A serine on a loop stands out in the otherwise leucine-rich binding site of the target, a MarR family transcriptional regulator from Actinomycetota. All structures and binding effects described here are computed, not measured.

Target sequence: MSLNTENATSEDGPAGPRRGAPSRALNHTERAVWLGFLSTHLKLLRTLDAELVAAERIPMSSFEVLLTLAESAGGRVRMKDIAASLLISRSGLTRIVDDLERQGLVVREKCPTDARGFDAVLTEAGKKAYRRARKVHLTNLRGEFLDKLSDEQLAGLADIWRTLGFDDRSDAC

Starting minibinder, 73 residues: MLFYHYRNMEEVAKYAFKEGKIDELVKVLSSDDAFDVIYNFVKNYGQDYSKKEAEVVASMLMSYLTVNYLLKQ

Folding the sequences together gives this model.
Amino acid sequence: MSLNTENATSEDGPAGPRRGAPSRALNHTERAVWLGFLSTHLKLLRTLDAELVAAERIPMSSFEVLLTLAESAGGRVRMKDIAASLLISRSGLTRIVDDLERQGLVVREKCPTDARGFDAVLTEAGKKAYRRARKVHLTNLRGEFLDKLSDEQLAGLADIWRTLGFDDRSDAC
Amino acid sequence: MLFYHYRNMEEVAKYAFKEGKIDELVKVLSSDDAFDVIYNFVKNYGQDYSKKEAEVVASMLMSYLTVNYLLKQ
Repeated sequence: MSLNTENATSEDGPAGPRRGAPSRALNHTERAVWLGFLSTHLKLLRTLDAELVAAERIPMSSFEVLLTLAESAGGRVRMKDIAASLLISRSGLTRIVDDLERQGLVVREKCPTDARGFDAVLTEAGKKAYRRARKVHLTNLRGEFLDKLSDEQLAGLADIWRTLGFDDRSDAC
Repeated sequence: MLFYHYRNMEEVAKYAFKEGKIDELVKVLSSDDAFDVIYNFVKNYGQDYSKKEAEVVASMLMSYLTVNYLLKQ
């Protein structure tokens, strides 16, 4: 196969053109697919973060906190709920919120229903920073990834994710 | 979430480079216990990481080592 070209092993068996045992070394096509996926994902994470920092002086992780607050009533969410929803530790979230507070984008307020807890609260400056960062991030995501693909490639990739179990029913913007 | 973990992964990778551990970690990638070894390396650097954080960072570090060191041979 492949790339050897398509393996001229028999193509007929019922297990048949599965390209050999699962433990075999990756062929040329499988290697390109797997390493392309890993490389592209890592590059996008690095590049989109660096571009947002350059444009708006906040990292993508801070943007995710701002987005969480902006989508919540009153721009207010308990610190523990933000950490749970973003799948980061309480200490990791504290470091992000400390930085946002230093920039005047978020404040901590005592939780009205839990004397030991704090809410993170989006300021007016934080709302503006979120809106600018969202616009920049979407522009960068298109430029670095989505606009590089044809409509056919995009449709094919979306189908591949469904084949692999991704469910895109959420109404995430 | 992934961007936060990516920054942490980069710091662990810089630490591994400064400590001369890159070749050792890359060699581990082909072993059956690669994740456990990489996870423990990550936890030793980031002692305040939660288990879930360290797992994500370890997975990213394995991908990073593959792309940046194994492929460059």

In the binder's first helix, F3, Y4 and Y6 lie against largely hydrophobic target surface, H5 hydrogen-bonds to the backbone of target L87, and R7 pairs with target D49. In its fourth helix, E53 meets the loop serine, target S89, while V67 sits against target L38, S39 and L42. Each trial modifies the current lead, which is initially this design.

Trial 1 makes the changes N44D+L71E. Binder N44, in the third helix, has no steady target contact, and L71, in the tail after the fourth helix, rests on target L35. Computed binding is about the same, so neither change is kept. E71 still touches L35 and adds a salt bridge to target R31, whose benefit may be offset by the cost of stripping water from the charges.

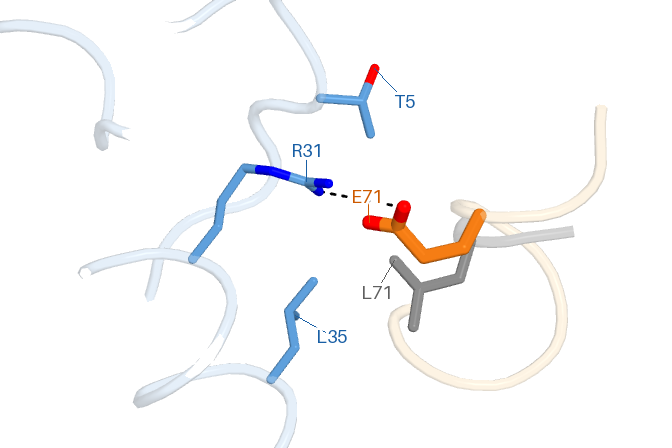
Binder L71E beside target R31 and L35, with the old side chain gray, the new one orange and target residues blue. These views use one predicted model apiece and draw its polar contacts as dashes; some don't hold up in repeat predictions, and the text doesn't count them.

Trial 2, S30E+L71Y, again replaces the leucine on target L35, along with a second-helix serine that has no regular partner on the target. The variant is superior by the score and becomes the current lead. Y71 lies against both target R31 and L35, E30 makes no steady contact, and binder D48 gains a hydrogen bond to target S91. A broad ring plausibly suits the leucine and the arginine's long side chain, although the two changes cannot be separated.

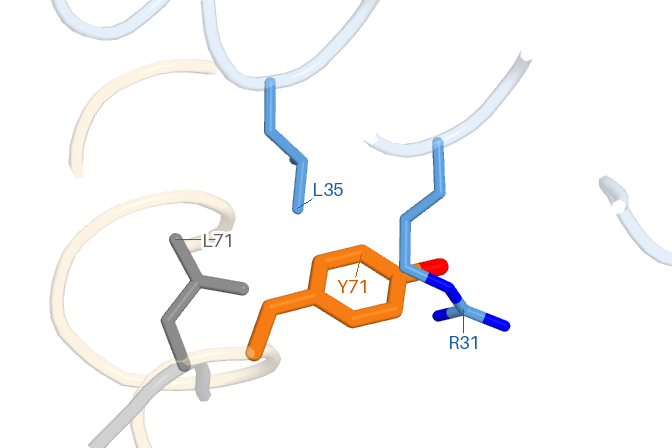
Binder L71Y with target R31 and L35.

In trial 3, L2G removes a side chain that precedes the binder's first helix and leans on target L45. Computed binding goes up, and G2 is carried forward. The glycine only grazes target L45 and E64, but binder M60 now reaches L45, binder S50 meets target S89, and binder H5 shifts its packing from target I88 to L87. Less bulk or a freer backbone may let the neighboring helices settle onto the site.

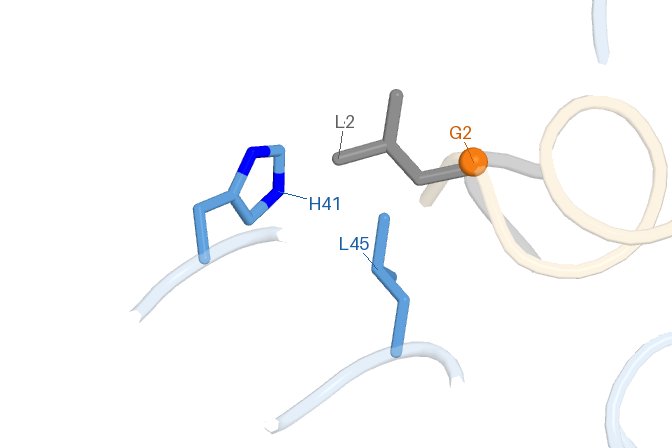
Binder L2G with target H41 and L45.

Trial 4 tests Y6E+S59G. Binder Y6 covers target L42, L45 and R46, whereas S59, in the fourth helix, just brushes target L3. The result is a predicted loss, and the pair is dropped. Binder E6 and E10 both form salt bridges with R46, but position 6 leaves L42 and binder M60 leaves L45. Charge pairing seems a poor substitute for covering these leucines, though the glycine could also weaken its helix.

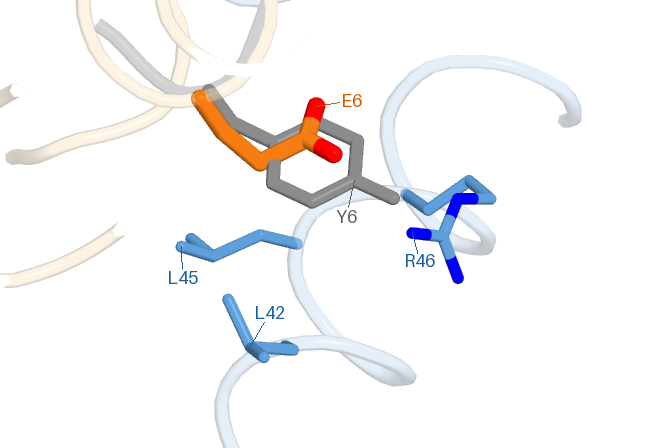
Binder Y6E with target L42, L45 and R46.

Trial 5, Y6L+E53L, replaces the same tyrosine together with the glutamate that hydrogen-bonds to the side chain and backbone of target S89. This variant is far inferior by the score and is discarded. It cannot be placed on the target with confidence, so its contacts are unknown. Leucine can reproduce neither the glutamate's hydrogen bonds nor the ring's reach, and either deficit could be responsible.

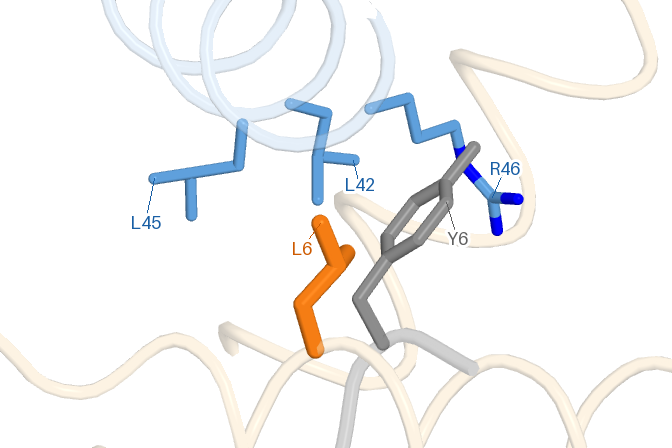
Binder Y6L with target L42, L45 and R46.

Trial 6 applies M60L+L70Y to the fourth helix, where binder M60 touches target L45 and L70 has no lasting contact. The pair is predicted to stabilize the complex and enters the current lead. L60 remains on L45, and Y70 finds no steady partner. Along the helix, binder V56, S63 and T66 gain contacts with target L87, L42 and L38, respectively, while binder Y4 loses target G92. The helix appears to seat more closely, through either change or both.

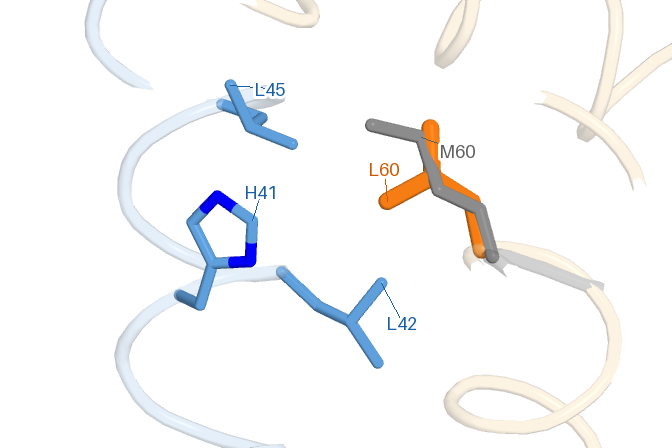
Binder M60L with target H41, L42 and L45.

Trial 7 combines Y4L+E53K. In the current lead, Y4 nestles among target S61, I88 and I96, and E53 lies against target I88 while hydrogen-bonding to S89. Computed binding goes down sharply, and both changes are set aside. No reliable bound arrangement emerges. Lysine cannot accept the hydrogen bonds that glutamate can, and leucine may underfill the tyrosine's space, but their shares of the loss are unresolved.

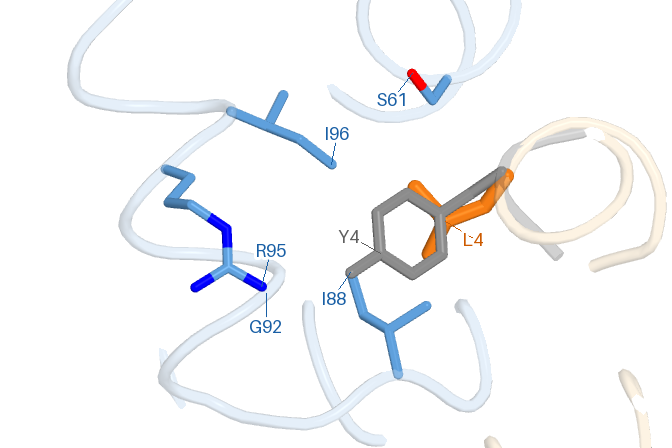
Binder Y4L with target S61, I88, G92, R95 and I96.

Trial 8 introduces Q47P at a binder loop position that makes no consistent target contact. A large predicted loss follows, so Q47 stays. The proline also lacks a partner, yet its neighbor D48 loses the salt bridge to target R95 and the hydrogen bond to target S91, and binder H5 stops packing against target L87. Proline's restricted backbone may reshape the loop and disturb the interface indirectly.

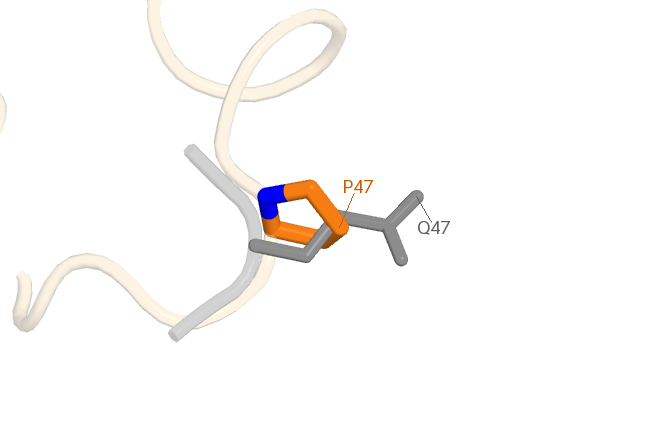
Binder Q47P, with no target residue near enough to be drawn.

In trial 9, E53M+Y71D alters the glutamate at target I88 and S89 and the tyrosine on target R31 and L35, whose backbone also hydrogen-bonds to R31. The combination is predicted to destabilize the complex greatly and is not retained. Its placement on the target is uncertain. Methionine lacks the carboxylate that engages S89, and aspartate offers little surface to L35, so both could contribute.

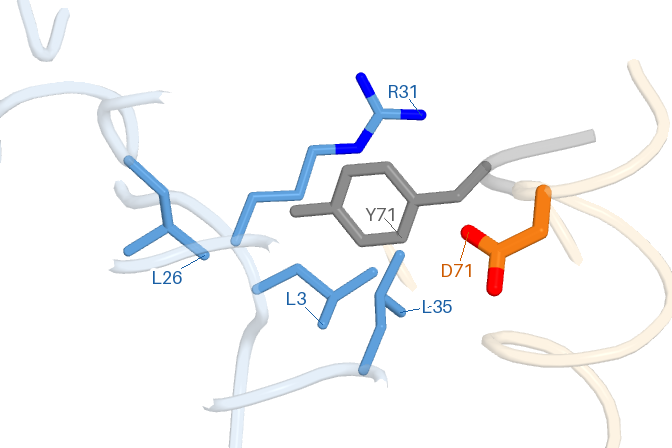
Binder Y71D, laid onto the earlier design's pose, with target L3, L26, R31 and L35.

Trial 10 makes H5N+L60V. Binder H5 both lies against target L87 and hydrogen-bonds to its backbone, while L60 contacts target L45. By the score the variant is far inferior, leaving the current lead in place. N5 only skims target L87 and I88, and V60 trades L45 for a glancing contact with target L42. Binder S50, K52 and V56 also lose their hold on the target loop. Both replacements are probably too short to reach the original partners well.

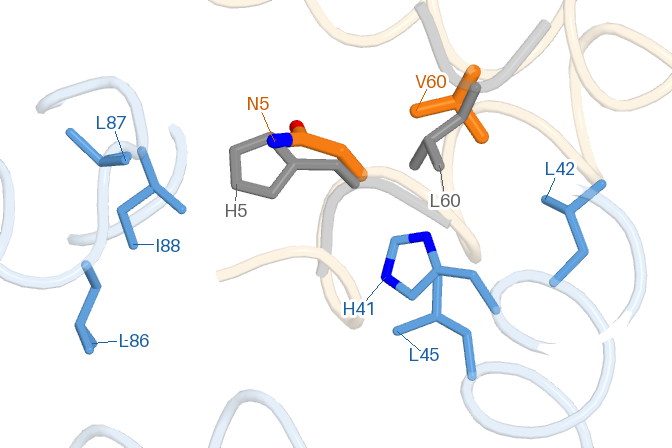
Binder H5N+L60V with target L42, L45, L87 and I88.

Trial 11, V37K, concerns a third-helix valine with no steady contact across the interface. Computed binding is essentially unchanged, and the valine is kept. K37 likewise stays clear of the target, which may be why the charge is tolerated. Elsewhere, binder Y4 and E30 pick up target G92 and T5, respectively, while binder V56 loses target L87.

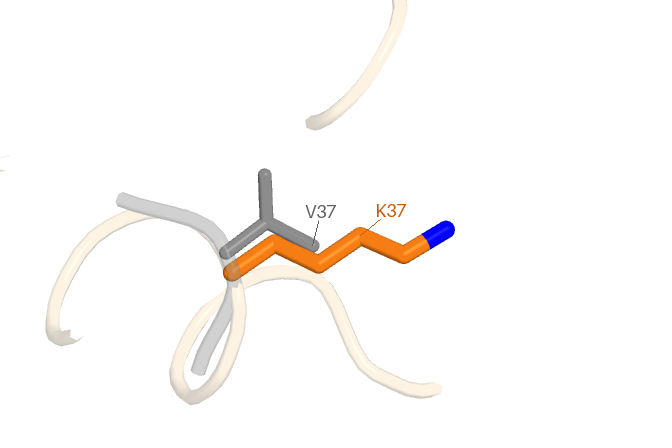
Binder V37K, with no target residue close enough to be shown.

Trial 12 tests E30L, replacing a glutamate that lightly touches target S2. The predicted loss is large, and E30 remains. L30 has no stable contact, but the binder shifts, and its H5, D48 and S50 lose interactions with target L87, S91 and S89, respectively. Local contacts do not explain this. Since serine and glutamate are both accommodated here, the position may need a polar side chain.

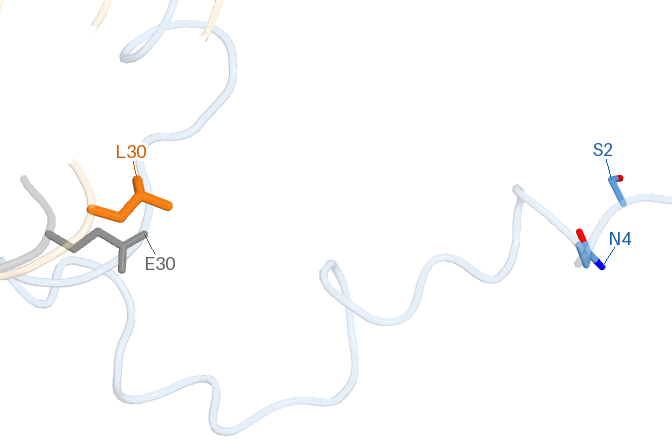
Binder E30L with target S2 and N4.

In trial 13, F3W enlarges the ring that sits among target L45, L48 and M60. Computed binding goes down steeply, and the change is rejected. W3 keeps those partners, reaches target D49 and E64, and hydrogen-bonds to the L45 backbone. However, binder Y4, S50 and K52 lose their packing with target S61, S89 and L87, respectively. The indole may gain its local contacts by levering the rest of the binder out of position.

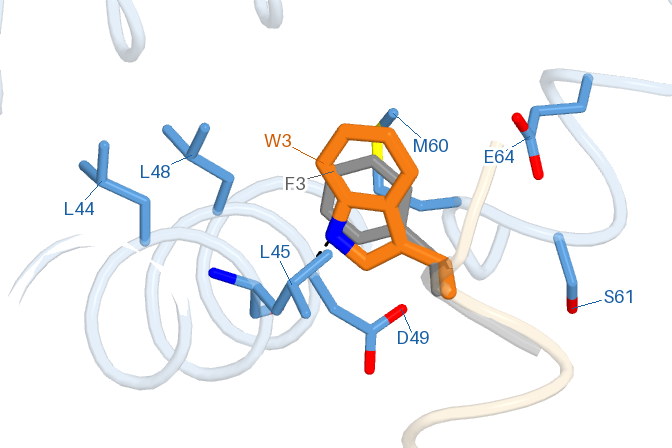
Binder F3W with target L45, L48, D49, M60 and E64.

Trial 14 applies T66Q+Y70V to the fourth helix, where T66 rests on target L38 and Y70 has no persistent partner. The pair is inferior by the score and is not adopted. Q66 retains L38 and adds a hydrogen bond to the backbone of target M1, while V70 makes no steady contact. These contacts leave the loss unexplained, although valine's modest helix propensity might play a part.

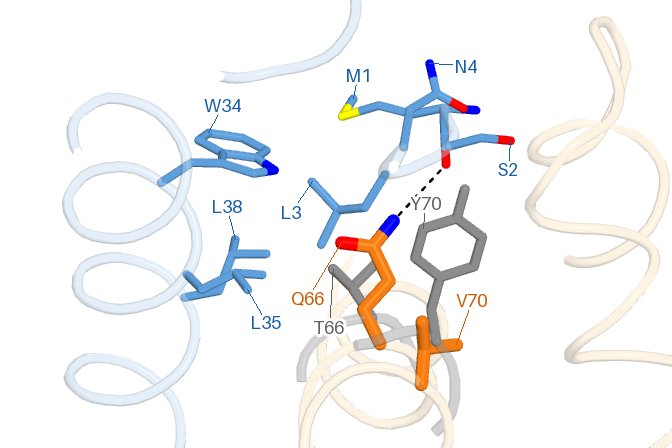
Binder T66Q+Y70V with target M1, W34, L35 and L38.

Trial 15, V67T, swaps a methyl group for a hydroxyl on the binder residue facing target L38, S39 and L42. It is predicted to destabilize the complex, so V67 is retained. T67 still meets L38 and S39 but no longer L42. Because the two side chains are similar in shape, the likely cause is polarity next to the target's leucines.

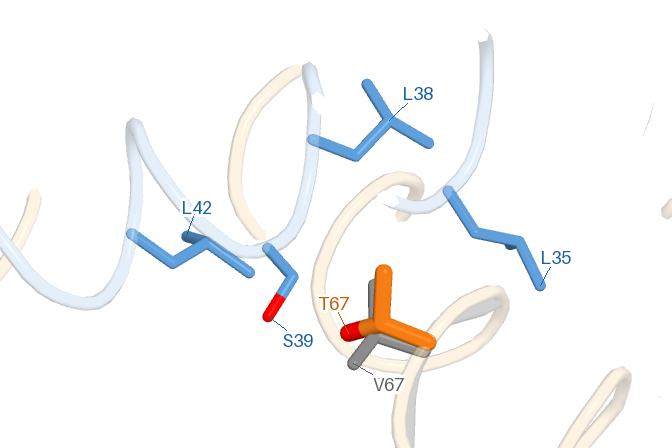
Binder V67T with target L35, L38, S39 and L42.

Trial 16 combines N8I+D23P+S50N. Binder N8 and D23, in the first and second helices, lack steady target contacts, and the loop residue S50 touches target S89. The outcome is a predicted gain, and all three changes are kept. N50 stays against S89, I8 and P23 remain without partners, and binder D48 loses its hydrogen bond to target S91. The contacts offer no clear explanation. An effect on the binder's own fold is possible, but no single change can be credited.

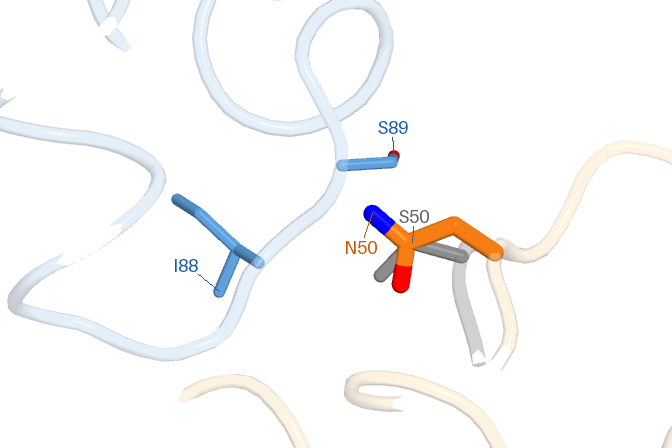
Binder S50N with target I88 and S89.

The design from trial 16 is the best overall, carrying L2G+N8I+D23P+S30E+S50N+M60L+L70Y+L71Y. It is far superior to the start by the score, and its interface is predicted with confidence.

Final sequence: MGFYHYRIMEEVAKYAFKEGKIPELVKVLESDDAFDVIYNFVKNYGQDYNKKEAEVVASLLMSYLTVNYYYKQ

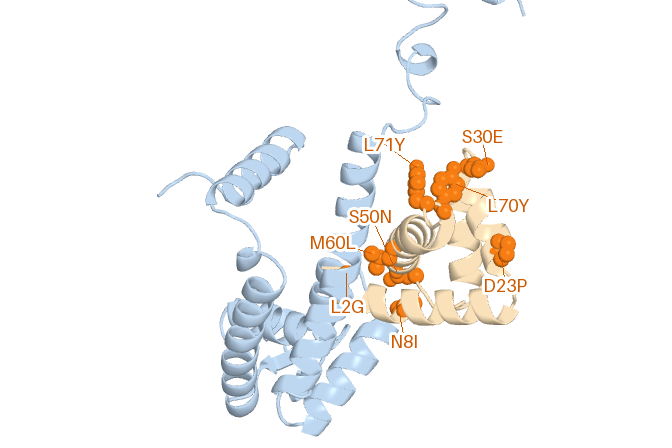
The whole final complex, with the target pale blue, the binder pale orange and side chains that differ from the start as orange spheres.

The predictions favor a binder that covers the target's leucine-rich helix, from L35 to L48, with well-fitted nonpolar and aromatic side chains. On the binder this means phenylalanine at position 3, tyrosine at 6, leucine at 60, valine at 67 and tyrosine at 71, with glycine at 2 apparently making room. Single changes support the choices at 2, 3 and 67, while the others rest on combined changes. Binder R7 adds a salt bridge to target D49, though its importance is untested.

At the target's L87 to S89 loop, the predictions favor side chains that both pack and hydrogen-bond: binder H5 at L87, E53 at S89, and Y4 between target I88 and the helix bearing R95 and I96. Every variant lacking E53 loses a reliable placement, although each also carries a second change. Away from the main contacts, the binder does best with a polar residue at 30 and no proline at 47. The predictions argue against extra bulk at binder position 3, polarity at 67 and shortening 5 and 60 together, and against adding a salt bridge or hydrogen bond at the expense of existing packing.